A tryptophan on one of the target's helices is the landmark of this site, with an arginine and an aspartate nearby and a methionine and phenylalanines on neighbouring strands. The target is a SnoaL-like domain-containing protein from Pseudomonadota, and the binder is a 125-residue nanobody.

Target sequence: MKLAKKSDAEILSIADPIMDNLMDASTAIDYERHVRDFTGRLKSVLSKERLEWICQDYQSTKGFFTKREFVAIFRRPESVAVVWKQGFSKQPGDFVAEMVLVQQDGKYLVDHVMIF

Starting nanobody: DVQLVESGGGLVNPGGSLRLSCAASGRPFSLRSFGWFRQAPGKEREFVVAINDEGETLDAVSLEGRFTISRDNAKNTVYLQINSLRPEDTAVYYCASSAWFELRYLRLRSLFSYWGQGTLVTVSS

Predicted structure:
Amino acid sequence: MKLAKKSDAEILSIADPIMDNLMDASTAIDYERHVRDFTGRLKSVLSKERLEWICQDYQSTKGFFTKREFVAIFRRPESVAVVWKQGFSKQPGDFVAEMVLVQQDGKYLVDHVMIF
Amino acid sequence: DVQLVESGGGLVNPGGSLRLSCAASGRPFSLRSFGWFRQAPGKEREFVVAINDEGETLDAVSLEGRFTISRDNAKNTVYLQINSLRPEDTAVYYCASSAWFELRYLRLRSLFSYWGQGTLVTVSS
Repeated sequence: MKLAKKSDAEILSIADPIMDNLMDASTAIDYERHVRDFTGRLKSVLSKERLEWICQDYQSTKGFFTKREFVAIFRRPESVAVVWKQGFSKQPGDFVAEMVLVQQDGKYLVDHVMIF
Repeated sequence: DVQLVESGGGLVNPGGSLRLSCAASGRPFSLRSFGWFRQAPGKEREFVVAINDEGETLDAVSLEGRFTISRDNAKNTVYLQINSLRPEDTAVYYCASSAWFELRYLRLRSLFSYWGQGTLVTVSS
């Protein structure tokens, strides 16, 4: 079944574990684990050096991830975008966590991810 | 940690030009994106220009291309060239640094984690 035809609960059952993994890997600054579920395209733009700098920056200024709360799913014919509200330990306020999932050869892969 | 120090501000006549400098220290310069923002008296801090780690640039359309950002990785310095200065350009100019690399997001003030103290540019007759 294509991602776009799945219920919100079904999409989240796929997206949340993927997001949990890449965020945990971000906390550990573990590049190989962080990009585990990335498309080739996304891996090509996010180098190990870029990831390390991004992680060092947010950890020093915003601290570590706290609660993540689901907001919305946006469906496209070949992908879904999932949006969460994300907190950080040292900085008040809510941040946007977004991820685009695609399906390739029976695998669910991340084609975009960002927190801002 | 990252420190940003602006210099080059001052009093200039309308129609003049000015080059601001931003000396960056701390974490690796070549991996950072930089932006210039400005704040006129009584107004919110607004985006002017940004440059990513690959040297690609983005400017505020309303400024009509009069503002150009550049970087010198060898000197750990970011520049802002301001041409055809107008009285409405009077503001405190802030250098800022972001860890994010995708140009289209670099107009967002919230993506800049480190900020300088600012340098005042005054345009008068």

Every structure and effect described here comes from computer prediction, not experiment. Residues are numbered sequentially along each chain, without an antibody numbering scheme. Each round alters the parent sequence, meaning the best design so far, and is compared with it.

## Round 1: Positions 99, 101 and 102

Three changes enter CDR3: alanine 99 to methionine, phenylalanine 101 to leucine and glutamate 102 to isoleucine. The variant is expected to be a much weaker binder. In the parent, Ala99 sits against the target's Trp53, Ile54 and Asp57, Phe101 against its Val45, Leu46, Arg50 and Ile54, and Glu102 only grazes its His112. The variant cannot be placed reliably, and no single change can be blamed.

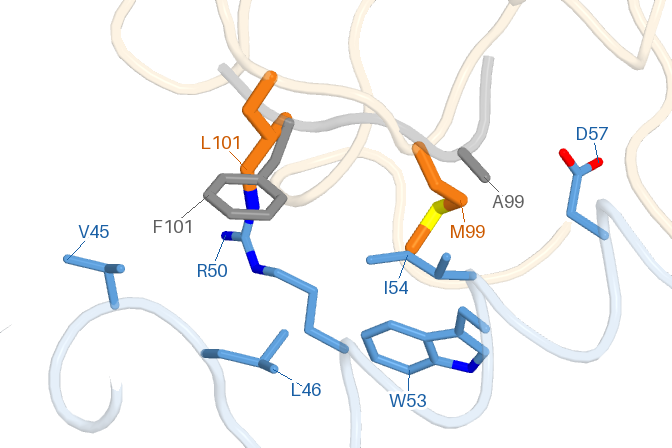
Alanine 99 to methionine and phenylalanine 101 to leucine beside target Leu46, Arg50, Trp53 and Ile54, with old side chains gray, new ones orange and target residues blue. Here and below, any dashes link polar atoms that lie close in one sampled model; some don't hold up in repeat predictions, and the text doesn't count them.

## Round 2: Position 113

Changing serine 113 to methionine in CDR3 is expected to give a weaker binder. The serine hydrogen-bonds to the target's Asp57 and rests on its Thr61. Methionine is longer and lacks the hydroxyl, which may be why the binding arrangement becomes uncertain.

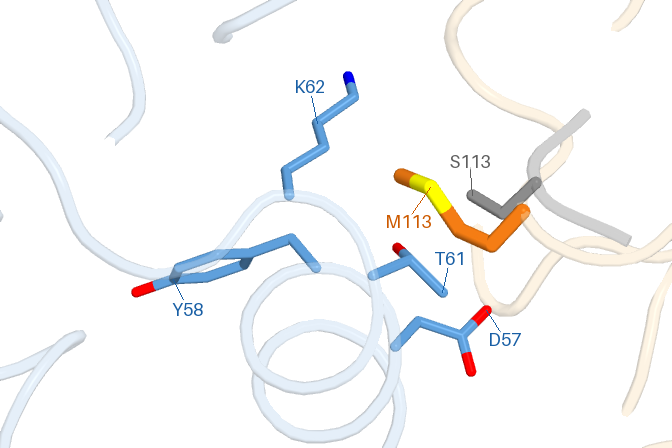
Serine 113 to methionine near target Asp57 and Thr61.

## Round 3: Position 101

With phenylalanine 101 to glutamine alone, a much weaker binder is expected. The ring occupies a largely nonpolar patch around the target's Val45, Leu46 and Ile54. A flexible, polar amide probably fills that patch poorly, and no dependable complex emerges.

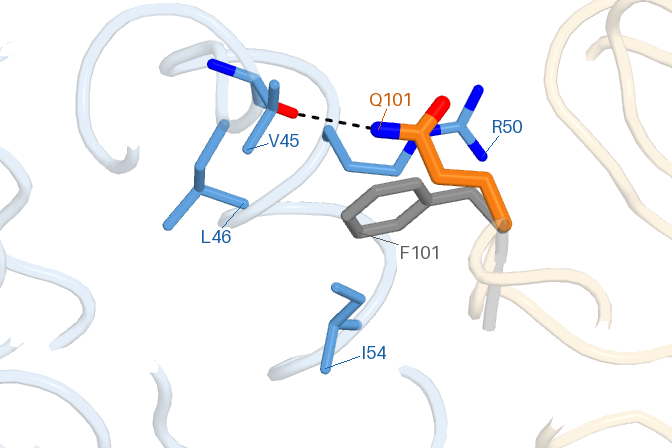
Phenylalanine 101 to glutamine among target Val45, Leu46, Arg50 and Ile54.

## Round 4: Position 32

Arginine 32 to glutamate, in CDR1, is expected to make a stronger binder. Both side chains lie against the target's Trp53, but glutamate adds a hydrogen bond, plausibly accepting it from the indole NH. Elsewhere, binder Arg27 gains a salt bridge to target Asp57, while binder Tyr114 loses its hydrogen bond to target Ser60. The new bonds may outweigh that loss. Glu32 joins the parent sequence.

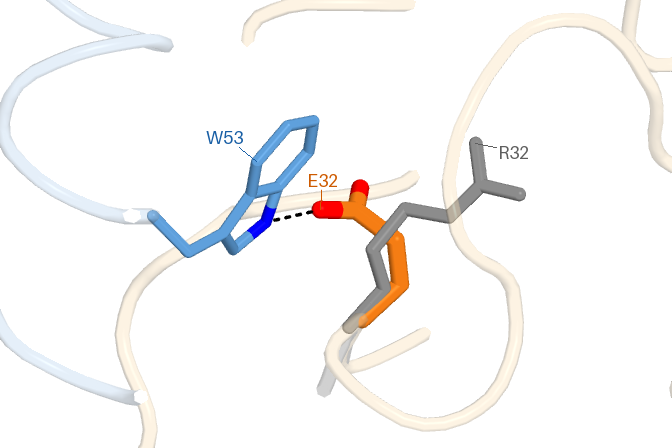
Arginine 32 to glutamate beside target Trp53.

## Round 5: Positions 27, 54 and 101

This round combines arginine 27 to leucine, glutamate 54 to arginine and phenylalanine 101 to glutamine. The result is expected to be a far weaker binder, and its position on the target is unresolved. The changes remove CDR1's salt bridge to target Asp57 and put a positive charge where CDR2 pairs with target Arg50. Both look unfavorable, but Gln101 is already damaging alone, so their cost is unknown.

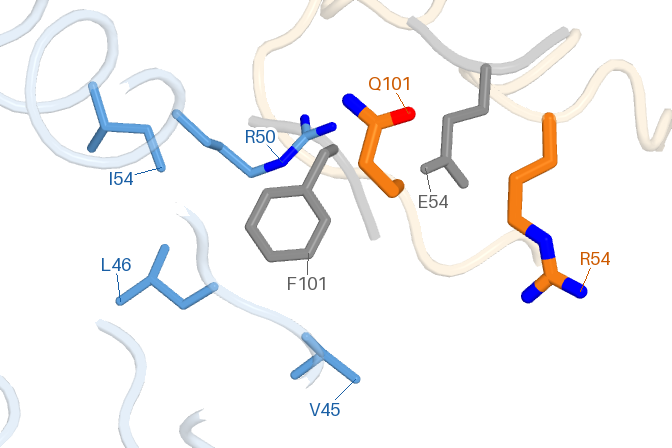
Phenylalanine 101 to glutamine and glutamate 54 to arginine near target Leu46, Arg50 and Ile54.

## Round 6: Position 105

Tyrosine 105 to asparagine, in CDR3, yields what is expected to be a much weaker binder. The tyrosine hydrogen-bonds to the target's Glu98 and His112 and covers His112, Met114 and Phe116 on the strands. Asparagine is probably too small to span this surface, and the variant finds no convincing fit.

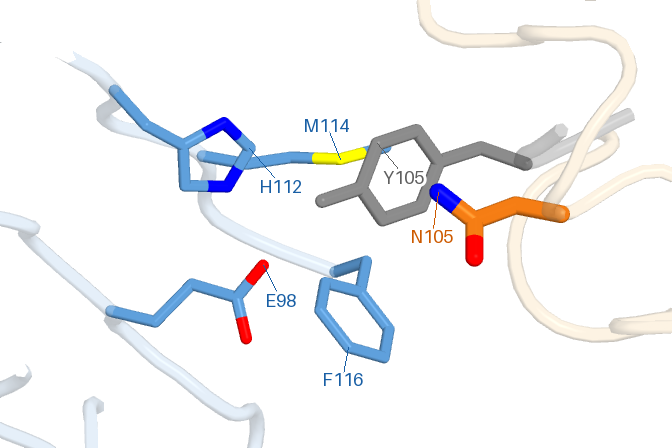
Tyrosine 105 to asparagine near target Glu98, His112, Met114 and Phe116.

## Round 7: Positions 31, 32 and 108

Leucine 31 to arginine and glutamate 32 to tryptophan in CDR1 come with leucine 108 to threonine in CDR3. Together they are expected to produce a stronger binder.

Leu31 lies against the target's Glu49 and Trp53, whereas Arg31 keeps the Trp53 contact and hydrogen-bonds to it through the binder's backbone. Trp32 gives up the glutamate's hydrogen bond but spreads over target Trp53 and Asp57. Thr108 only brushes target Phe116, on which the leucine rests.

The backbone of binder Ser110 also gains a hydrogen bond to target Lys62, while the Arg27 salt bridge and a hydrogen bond from binder Arg104 to target His112 disappear. A better fit around Trp53 is plausible, but the credit cannot be divided. All three changes are kept.

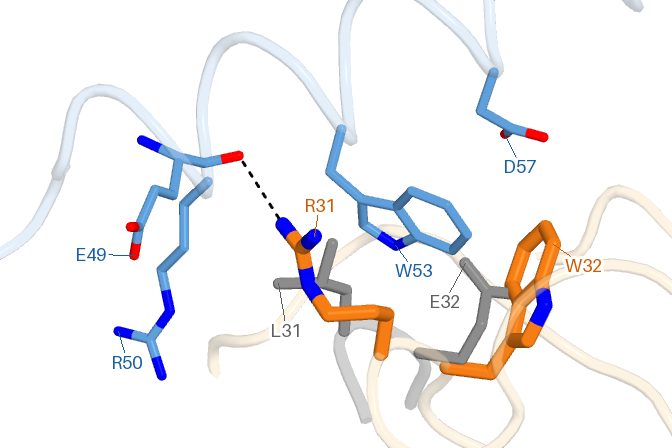
Leucine 31 to arginine and glutamate 32 to tryptophan near target Glu49, Trp53 and Asp57.

## Round 8: Position 99

A much weaker binder is expected from alanine 99 to phenylalanine. The alanine's methyl group already meets the target's Trp53 and Asp57, so a ring probably has no room against the helix. The variant has no trustworthy placement.

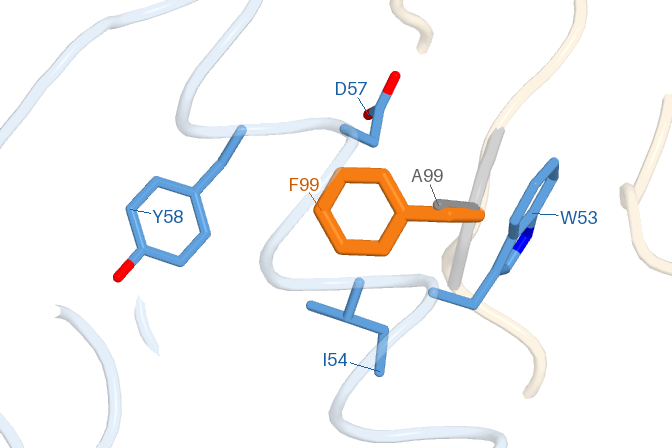
Alanine 99 to phenylalanine, overlaid on the parent's pose, near target Trp53, Ile54 and Asp57.

## Round 9: Position 113

Serine 113 to lysine is expected to leave a far weaker binder. The serine's hydrogen bond partner is the target's Asp57, and although lysine could in principle pair with that acid, no clear complex forms. As with methionine, length may be the problem.

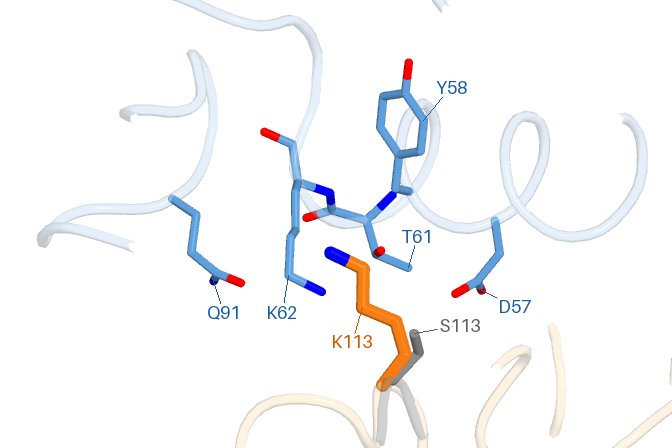
Serine 113 to lysine, overlaid on the parent's pose, near target Asp57, Thr61 and Lys62.

## Round 10: Positions 53, 101 and 114

The binder receives aspartate 53 to tyrosine, phenylalanine 101 to leucine and tyrosine 114 to asparagine. It is expected to be a much weaker binder, with no settled orientation. CDR2 loses an acid that pairs with target Arg50, while CDR3 loses rings that lie on the nonpolar patch and on target Thr61. Any of these could contribute.

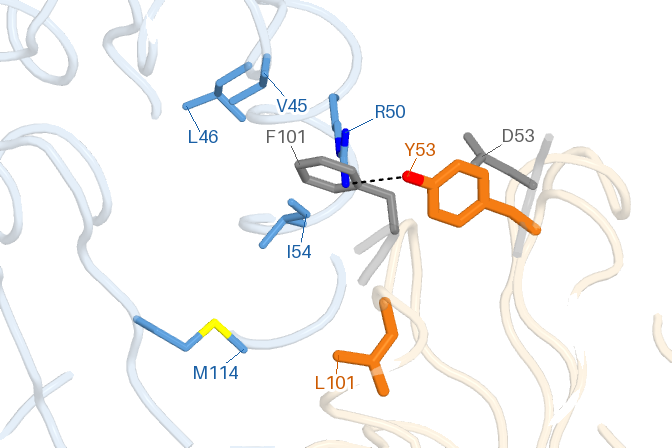
Phenylalanine 101 to leucine and aspartate 53 to tyrosine near target Leu46, Arg50 and Ile54.

## Round 11: Position 105

After tyrosine 105 to glutamine, the nanobody is expected to be a much weaker binder. Glutamine reaches farther than asparagine and might replace the hydrogen bonds to target Glu98 and His112, yet the complex is again poorly defined. The missing ingredient may be the ring lying over target His112 and Met114.

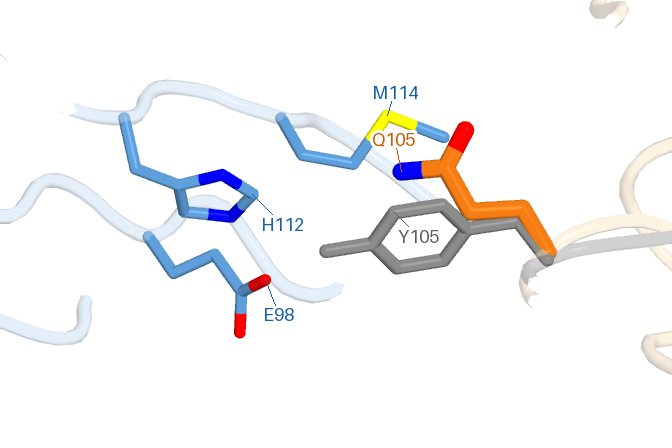
Tyrosine 105 to glutamine, overlaid on the parent's pose, near target Glu98, His112 and Met114.

## Round 12: Position 28

From proline 28 to alanine, in CDR1, a stronger binder is expected. The proline hardly reaches the target's Trp53, while the alanine sits against it. Freeing the backbone from the proline ring may let the loop settle closer. Ala28 is carried forward.

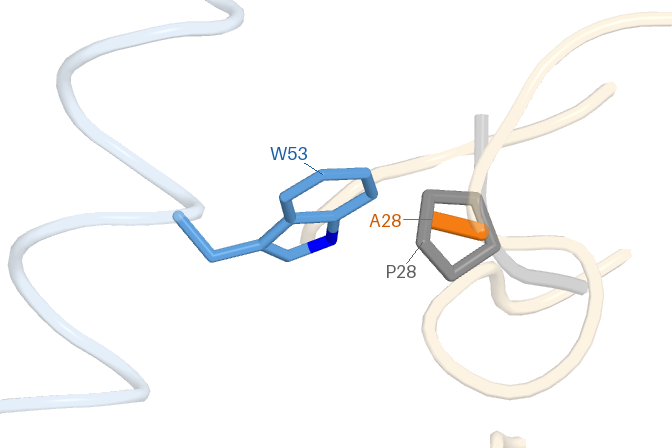
Proline 28 to alanine beside target Trp53.

## Round 13: Position 105

The variant with tyrosine 105 to leucine is expected to be a far weaker binder. Leucine keeps the contact with target Met114 but loses Phe116 and all contact with His112, including the hydrogen bond. Binder Ser110 also leaves target Phe95. Nonpolar character alone seems insufficient without a broad, flat side chain.

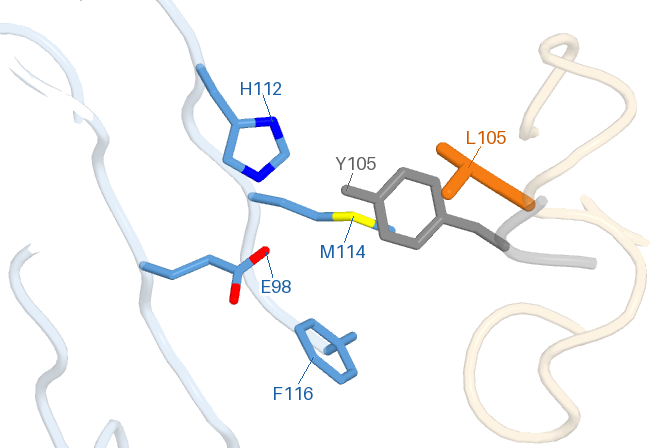
Tyrosine 105 to leucine near target His112, Met114 and Phe116.

## Round 14: Positions 29, 32 and 101

Phenylalanine 29 to isoleucine, tryptophan 32 to leucine and phenylalanine 101 to tryptophan are together expected to give a much weaker binder. Neither residue at binder position 29 holds a lasting contact. Leu32 loses the target's Trp53 and Asp57, and Trp101 retains its Leu46, Arg50 and Ile54 but misses Val45.

Binder Ala28 also leaves Trp53, and binder Arg31 loses a hydrogen bond that it makes in the parent to the backbone of target Glu49. CDR1 appears to loosen, though the responsible change is not isolated.

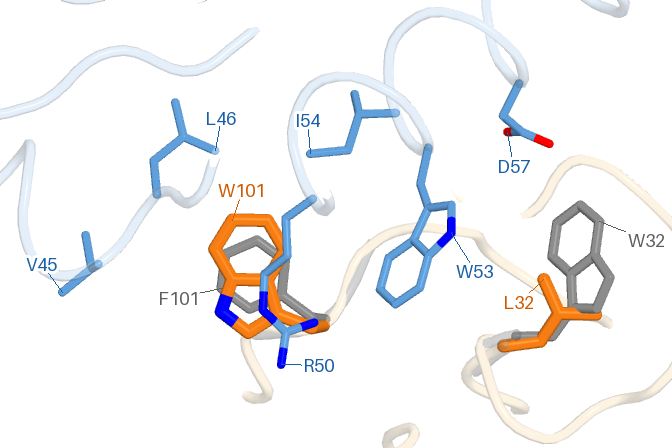
Phenylalanine 101 to tryptophan and tryptophan 32 to leucine near target Val45, Arg50, Trp53 and Asp57.

## Round 15: Position 105

With tyrosine 105 to tryptophan, the design is expected to be a stronger binder. The indole lies on the target's Met114 and Phe116 and gives up the tyrosine's contacts with His112, so that hydrogen bond is dispensable. The contacts alone do not explain the gain, but a preference for a large aromatic surface would fit the asparagine, glutamine and leucine results too. Trp105 enters the parent sequence.

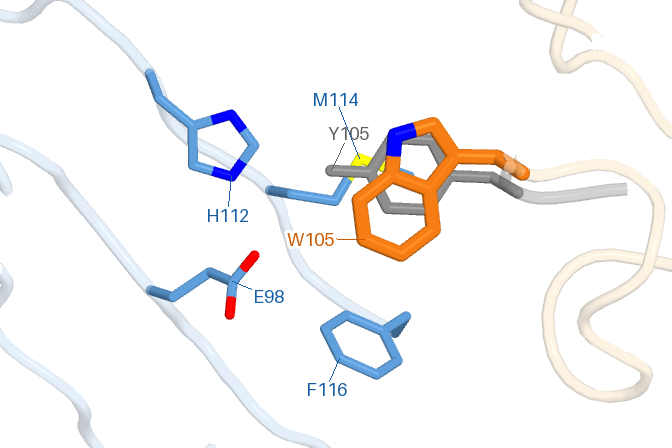
Tyrosine 105 to tryptophan near target His112, Met114 and Phe116.

## Round 16: Position 101

On its own, phenylalanine 101 to leucine is expected to make a much weaker binder. Leucine is nonpolar, but it probably cannot bridge the target's Val45, Leu46, Arg50 and Ile54 as the ring does, and the variant cannot be positioned with confidence. This change may suffice to explain rounds 1 and 10.

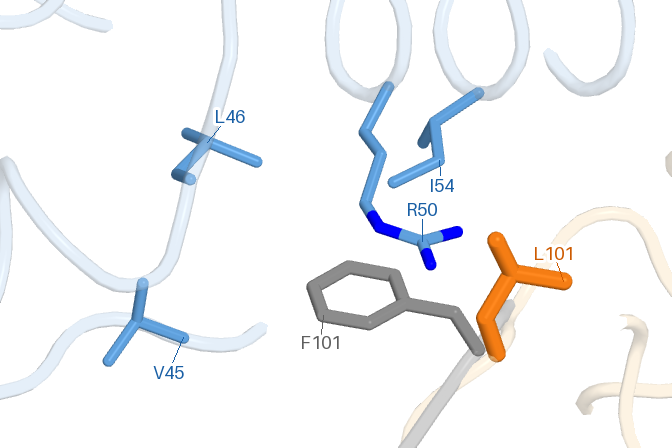
Phenylalanine 101 to leucine, overlaid on the parent's pose, among target Val45, Leu46, Arg50 and Ile54.

## Round 17: Position 108

Threonine 108 to proline is expected to result in a far weaker binder, with no reliable binding geometry. In the current parent the threonine rests on the target's Phe116. Since both leucine and threonine are accommodated here, proline may act by distorting the CDR3 backbone.

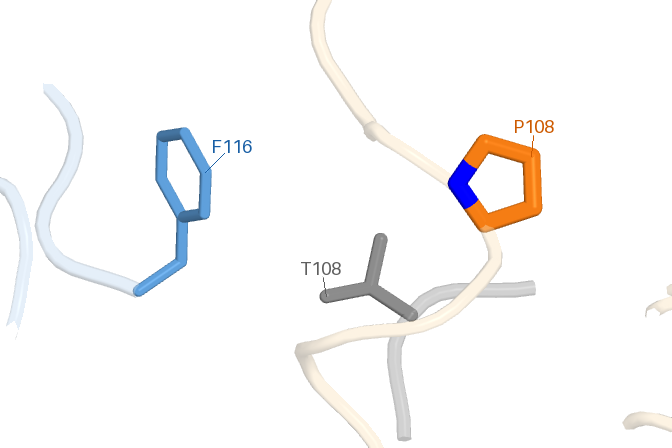
Threonine 108 to proline beside target Phe116.

## What the target asks of a binder

The best design is that of round 15, carrying Ala28, Arg31, Trp32, Trp105 and Thr108. Its interface is confidently modelled, and it is expected to be a much stronger binder than the starting nanobody.

Final nanobody: DVQLVESGGGLVNPGGSLRLSCAASGRAFSRWSFGWFRQAPGKEREFVVAINDEGETLDAVSLEGRFTISRDNAKNTVYLQINSLRPEDTAVYYCASSAWFELRWLRTRSLFSYWGQGTLVTVSS

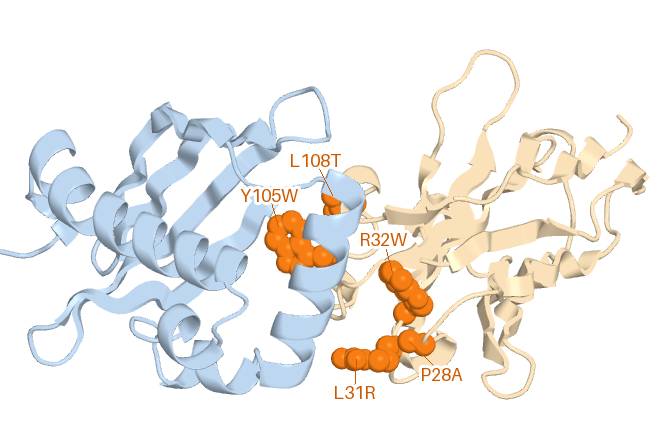
The final complex, with the target pale blue, the binder pale orange and side chains that differ from the start as orange spheres.

The predictions favor two aromatic anchors in CDR3: phenylalanine at 101 for the patch around the target's Val45, Leu46 and Ile54, and tryptophan at 105 for its Met114 and Phe116. Binder Trp100 and Leu111 also meet target Met114, but are never varied.

Around the target's Trp53, they favor a close-fitting CDR1, with alanine at 28 and with arginine at 31 and tryptophan at 32, a pair supported only in combination. Binder positions 99 and 113 do best small, with alanine against the helix and serine bonding to target Asp57. The binder's Asp53 and Glu54 keep their salt bridges to target Arg50, although neither is tested alone.

The changes to avoid, on these predictions, are leucine or glutamine at 101, nonaromatic residues at 105, bulky or long side chains at 99 and 113, and proline at 108.